# Mutating a minibinder against TsaE

The target was tRNA threonylcarbamoyladenosine biosynthesis protein TsaE, from Clostridia.

Target sequence: MMITVASPEEMEKLGGRIAAMLKPGDCVFLMGDLGVGKSVLARAIARALGVEGAMPSPSFTLMIPHSGRIPVNHFDLYRLEEYGEFLAAGLDESIADDAVSLIEWPEIMEDKPVPRIEVRIERTQNENMRAVNIEFYGMEESERAHFGN

Starting binder: NADDKPFYITGIPMKDEEEKKEAKEEYRELLELFDYSDEDKELIAEGMVEKFDNPERKVYKIKSKKEAKKLLDELLEKKKKQ

This is the structural model for those sequences.
């Protein structure tokens, strides 16, 4: 599914639409180059799940847990070189059934969580616009139909 | 409950002064989750850069926010003695 996003406000609205589909144990992969908007979308999703307060970037901390209406574990795997490092750290234990996992830079992951939403954000020739591709894994057709609202 | 969730801190080598500056700023942002003064946050963040710039690429798993606070207080004490 392909969506065009023309502003930060539209990215926040998209975050709310994605959050409306999420249940504890669900995962969101956030992919795209540096500065494309992954962290903006991650924070928008978390805010819609009821997270308040500071939401630091977890680049040097890999994962930061947040309380909310639905708890959120916010990962950033940019600095990891391979899946073995993810497993050796025990980060897989933090993909928890009682929280939504938001994972930036998930490309090293070999055992991908299910259910999950994969979101890829790409720049267009218009610097104010992003092309957002959204794919659903391990979700029923009736659940995916709700996203169209 | 989030207070019982682990924190992770990367001991991954920082390539240059620019990466150390980026790490320090991110650590300052992390410290907003704790109740430190701006002056103390600066000292702790600098101590974190010194501690976690580790060529052996180790990830430090800290069991909880309470355990993270103990580590951060320890770093602060060290920096104040310098």

All structures and binding outcomes described here were computed, and none was measured.

## Candidate 1: K61->E

Under K61->E, predicted binding to the target was essentially unaffected, and the starting design remained the incumbent. K61, on the binder's second strand, had formed a salt bridge with target E93. Glutamate gave up that pairing and only grazed target A89. Since even a charge reversal was tolerated, the bridge probably contributed little.

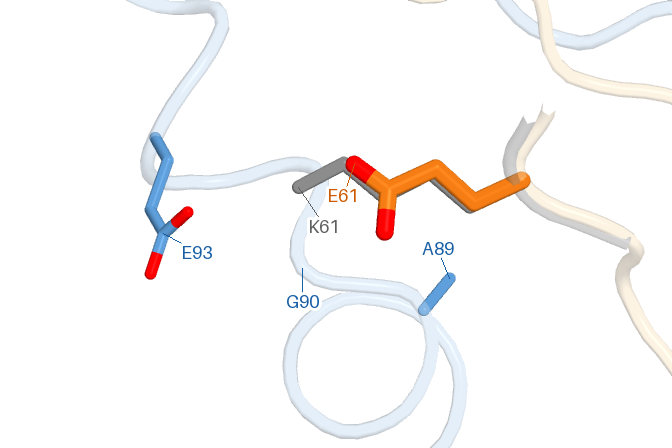
K61->E beside target A89, G90 and E93, with the old side chain in gray, the new one in orange and target residues in blue. Here and below, any dashes link polar atoms that lie close in one sampled model; the text goes by what most predictions agree on, which may be fewer bonds.

## Candidate 2: Y27->F

As I read the prediction, Y27->F was a non-event for binding, and it was not kept. Either ring at this position in the binder's first helix rested against target F60, so the hydroxyl appeared dispensable. Binder L30 also reached target T61, without evident benefit.

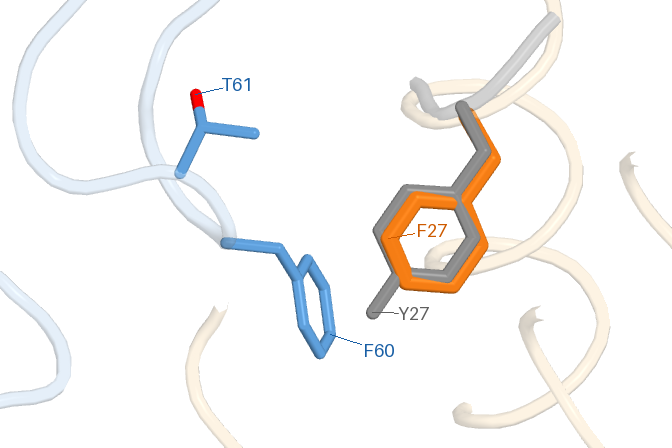
Y27->F with target F60 and T61.

## Candidate 3: A23->E

In the A23->E variant, modelled recognition of the target was poorer than in the incumbent. A23, in the binder's first helix, had sat against target F60. Glutamate instead paired with target R79, as did binder E26, while binder E19 lost its own bridge to that arginine. Binder Y8 also lost its hydrogen bond to the backbone of target G90. The new charge pairs apparently could not replace a close nonpolar fit, and alanine stayed.

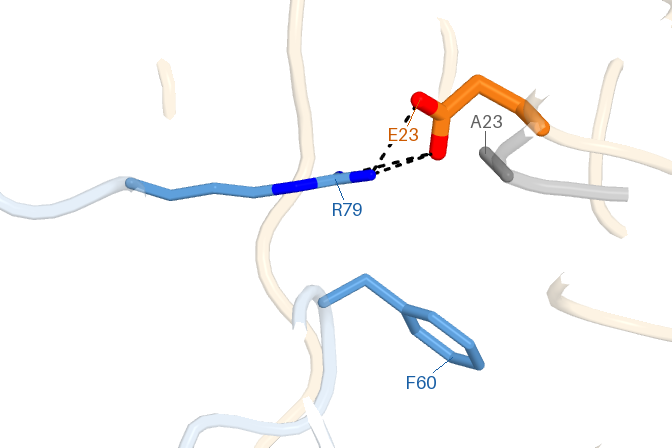
A23->E with target F60 and R79.

## Candidate 4: E29->W

Under E29->W, computed binding was about the same, so the incumbent stood. E29, in the binder's first helix, had touched target P56, and tryptophan extended that contact to target R43 and S57. However, binder L33 came away from P56, suggesting that the large ring partly traded one contact for another.

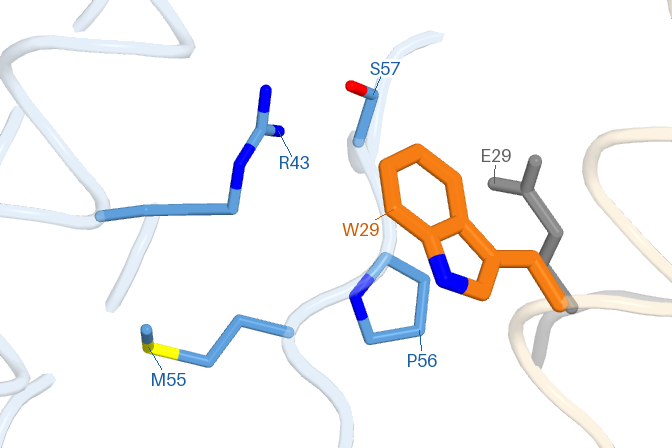
E29->W with target R43, M55, P56 and S57.

## Candidate 5: K5->R

I read K5->R as a predicted gain for binding, and this candidate became the incumbent. K5, in the loop before the binder's first strand, had lain against target P65 and formed a salt bridge with target D98. Arginine kept the proline contact and exchanged the bridge for hydrogen bonds to target N73 and the backbone of target H66 and V72. Its flat guanidinium group can donate hydrogen bonds in several directions, which plausibly suited this site better than lysine's amine.

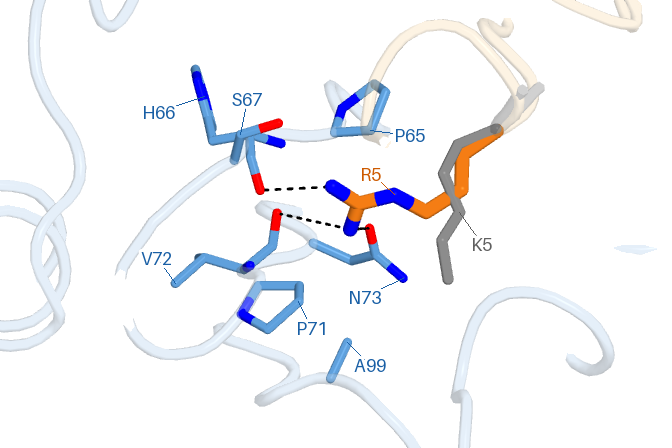
K5->R with target residues including P65, H66, V72 and N73.

## Candidate 6: Y27->N

In the Y27->N variant, predicted recognition fell below that of the incumbent, and the mutation was dropped. Asparagine made no lasting contact with the target where tyrosine had met F60, and binder E26 slipped off target S57. Together with the tolerated phenylalanine, this pointed to the ring as the useful part of binder Y27.

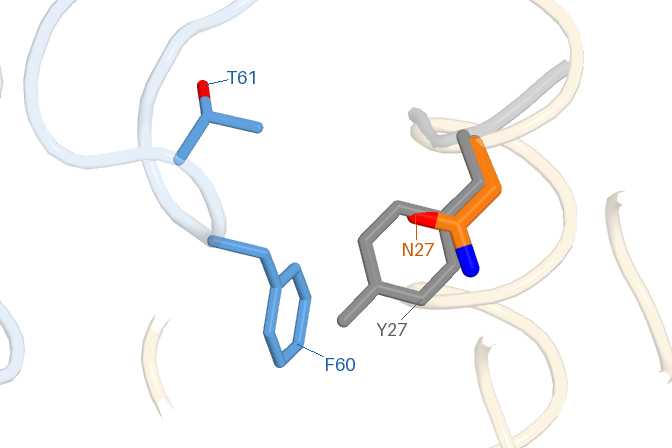
Y27->N with target F60 and T61.

## Candidate 7: P13->E

Under P13->E, modelled binding hardly moved, and proline was retained. This binder loop residue lost its backbone hydrogen bond to target R79, and glutamate found no stable partner. Nearby, binder I12 shifted from target R79 to F60, while binder E22 gained a salt bridge to R79. These changes may have roughly cancelled.

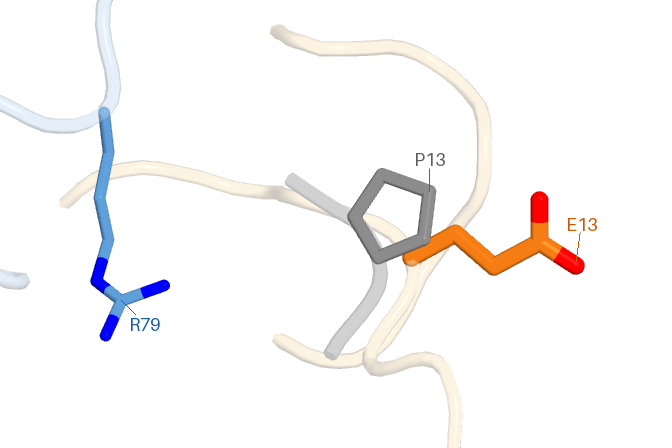
P13->E with target R79.

## Candidate 8: R5->G

The way I saw it, R5->G was a loss for predicted binding, so arginine stayed. Glycine only brushed target P65, and the hydrogen bonds to target H66, V72 and N73 disappeared. Binder A2 also let go of target S67. Removing the side chain and adding backbone flexibility probably loosened the binder's N-terminal loop.

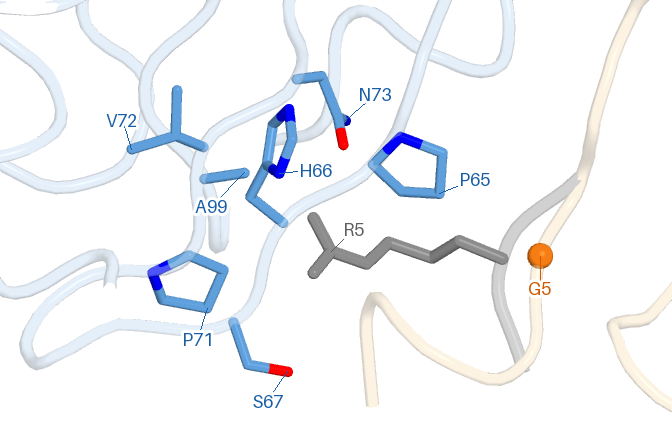
R5->G with target residues including P65, H66, S67, V72 and N73.

## Candidate 9: R5->L

In the R5->L variant, computed recognition was poorer than in the incumbent, which was kept. Leucine preserved the contact with target P65, but its side chain could not hydrogen-bond to target H66, V72 or N73. I inferred that covering the proline was not enough, and that arginine's polar tip mattered.

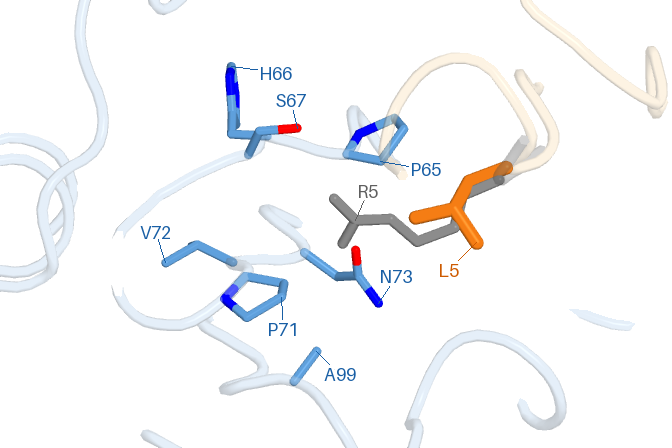
R5->L with target residues including P65, H66, V72 and N73.

## Candidate 10: R57->Y

Under R57->Y, binding was predicted to be worse, and the mutation was discarded. From a binder loop, R57 had formed salt bridges with target E81 and E85 and a hydrogen bond to the backbone of target R79. Tyrosine held none of these, consistent with an acidic patch that favors a positive partner. Binder R5 also lost its bonds to the target backbone, so the cost may not have been wholly local.

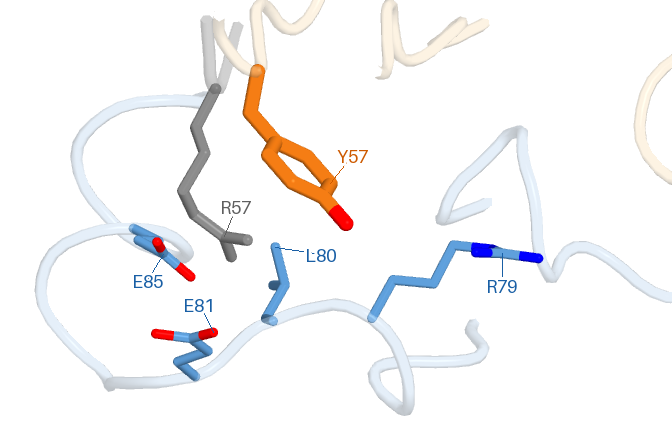
R57->Y with target R79, L80, E81 and E85.

## Candidate 11: A23->F

By my reading, A23->F was a loss for modelled binding, and it was not carried forward. Phenylalanine still touched target F60, as alanine had, but binder M14 lost contact with F60 and binder E26 with target S57. The added ring seemed to crowd its neighbors.

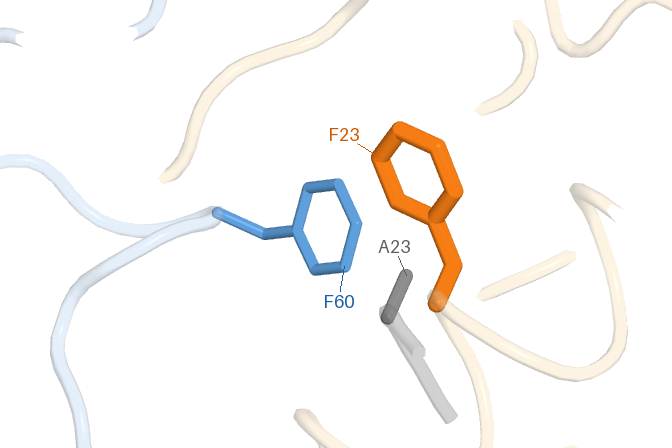
A23->F with target F60.

## Candidate 12: E29->Y

The E29->Y variant was predicted to recognize the target less well than the incumbent, so glutamate stayed. Tyrosine kept the contact with target P56 and added A54, while binder A2 detached from target P65, H66 and S67. The local contacts did not explain why tyrosine hurt when tryptophan, in an earlier incumbent, had been tolerated.

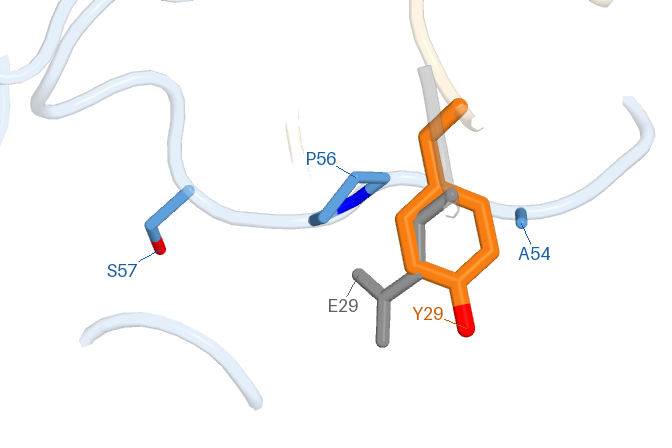
E29->Y with target A54, P56 and S57.

## Candidate 13: L33->T

Under L33->T, computed binding was worse, and leucine was retained. L33, in the binder's first helix, had covered target A54 and P56, whereas threonine scarcely reached A54. The shorter, more polar side chain was probably a poor match for this nonpolar patch.

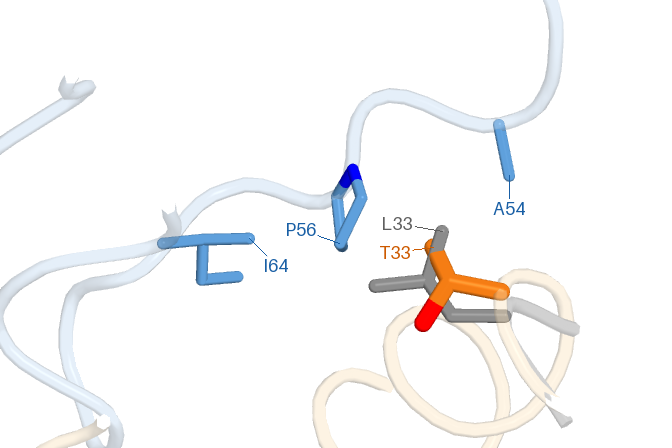
L33->T with target A54, P56 and I64.

## Candidate 14: A23->L

As I saw it, A23->L was a large loss for predicted binding, and the incumbent stood. Leucine remained against target F60, but binder M14 lost that ring, and binder I12 and E19 lost their respective contact and salt bridge with target R79. Glutamate, phenylalanine and leucine had all fared worse than alanine, suggesting limited room here. Size alone did not explain why leucine cost so much.

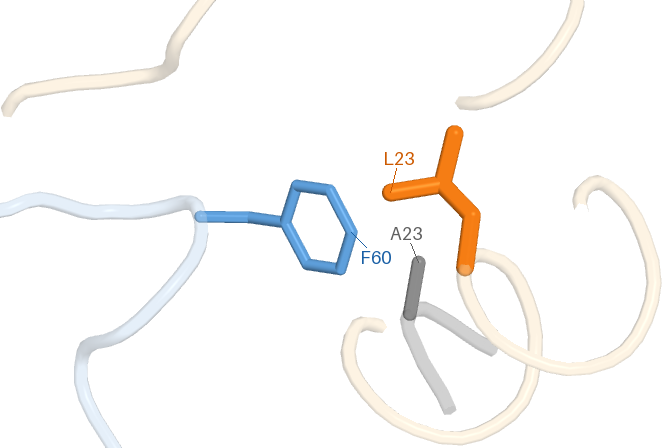
A23->L with target F60.

## Candidate 15: F7->A

In the F7->A variant, modelled recognition was poorer than in the incumbent, so phenylalanine stayed on the binder's first strand. Alanine still met target P65, but binder R5 lost its hydrogen bond to the backbone of target V72, and binder E32 left target A54. In this background, the ring may have helped to position the nearby loop.

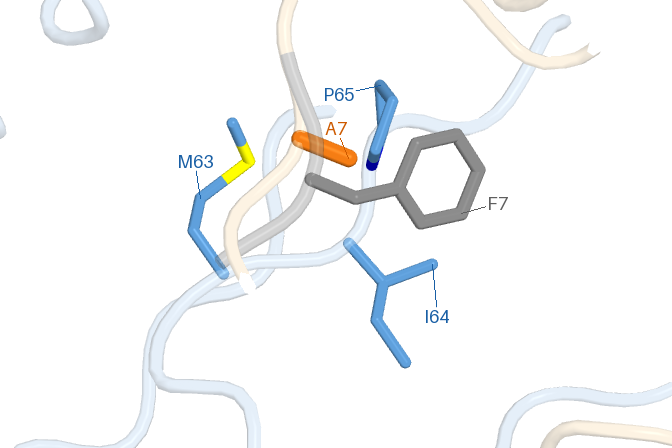
F7->A with target M63, I64 and P65.

## Candidate 16: T10->L

Under T10->L, predicted binding was better, and the mutation joined K5->R in the incumbent. On the binder's first strand, leucine kept the backbone-to-backbone hydrogen bond with target F60 and the contact with target L62. It gave up threonine's other interactions with F60 and reached target R79.

Elsewhere, binder E22 gained a salt bridge to target R79 and binder E29 a hydrogen bond to the backbone of target S57, although binder I12, M14 and E32 lost contacts. The longer nonpolar side chain may have filled the space between target L62 and R79 better, letting the helix settle differently.

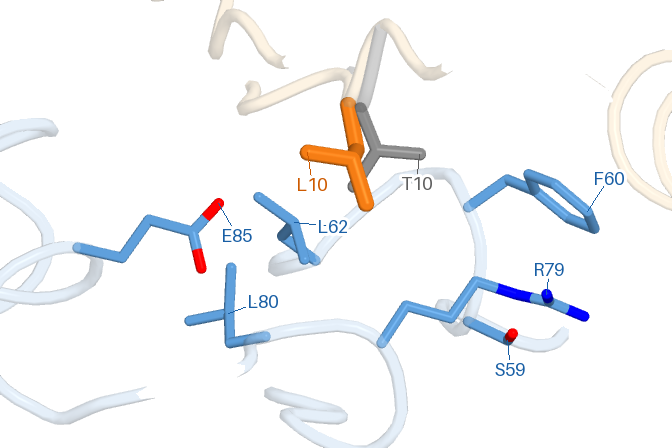
T10->L with target residues including F60, L62 and R79.

## Candidate 17: F7->A

I read F7->A, now made alongside binder L10, as a non-event for predicted binding, and it was not adopted. Alanine lost target P65 and only skimmed target M63, with no changes elsewhere. The same mutation had hurt before T10->L, so the leucine may have made the interface less dependent on this ring.

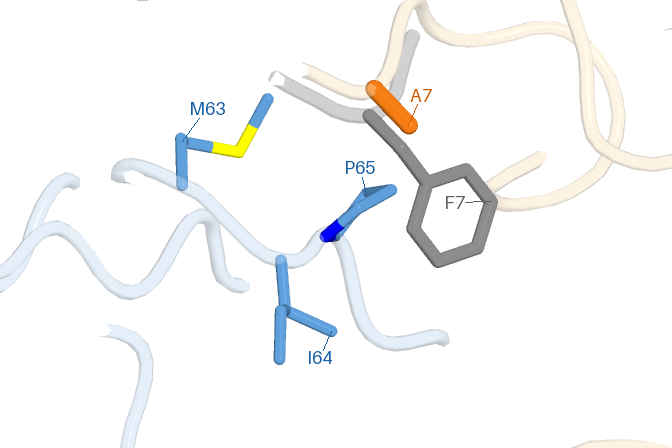
F7->A with target M63, I64 and P65.

## Candidate 18: V59->I

In the V59->I variant, computed recognition was about equal to that of the incumbent, and valine stayed. Both side chains reached from the binder's second strand to target L62 and A89. The extra carbon found no new partner, and reduced contact between binder Y8 and target S94 had no evident cost.

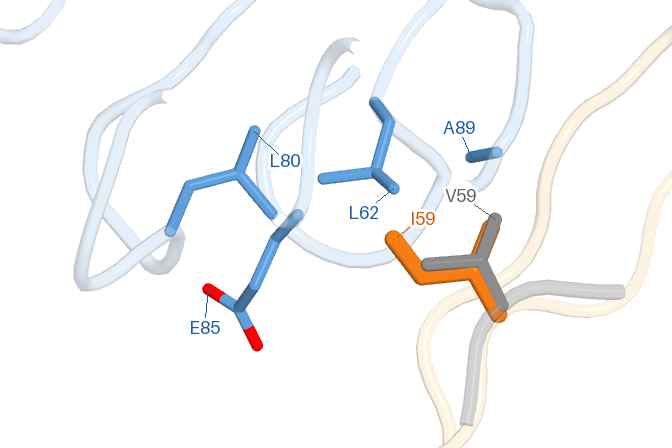
V59->I with target L62, L80, E85 and A89.

## The final design

The best design was candidate 16, carrying K5->R and T10->L. Its predicted binding was far better than that of the starting design, and its interface was modelled with confidence.

Final binder: NADDRPFYILGIPMKDEEEKKEAKEEYRELLELFDYSDEDKELIAEGMVEKFDNPERKVYKIKSKKEAKKLLDELLEKKKKQ

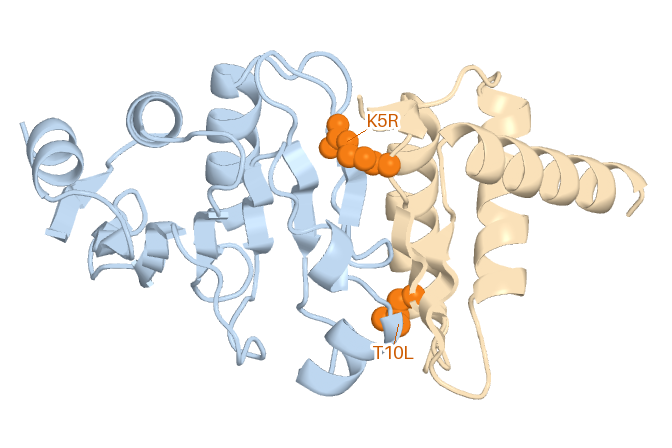
The whole final complex, with the target in pale blue, the binder in pale orange and the side chains from K5->R and T10->L as orange spheres.

## What this target wanted from a binder

The predictions favored arginine at binder positions 5 and 57. The former hydrogen-bonded to target H66, V72 and N73 and outperformed lysine, leucine and glycine. The latter paired with target E81 and E85, where tyrosine was a poor substitute.

Around target F60 and L62, they favored leucine at binder position 10, a small alanine at 23 and an aromatic ring at 27. Leucine at binder position 33 suited target A54 and P56. Binder Y8 and E26 also hydrogen-bonded to the target in the final model, but neither was mutated, so their importance went untested.

The predictions argued against larger side chains at binder position 23, short polar ones at 27 and 33, and tyrosine at 29. They tolerated a charge reversal at 61 and isoleucine at 59, and accepted alanine at 7 only once L10 was present. Added bulk or a new salt bridge did not by itself improve predicted binding, and often came at the expense of neighboring contacts.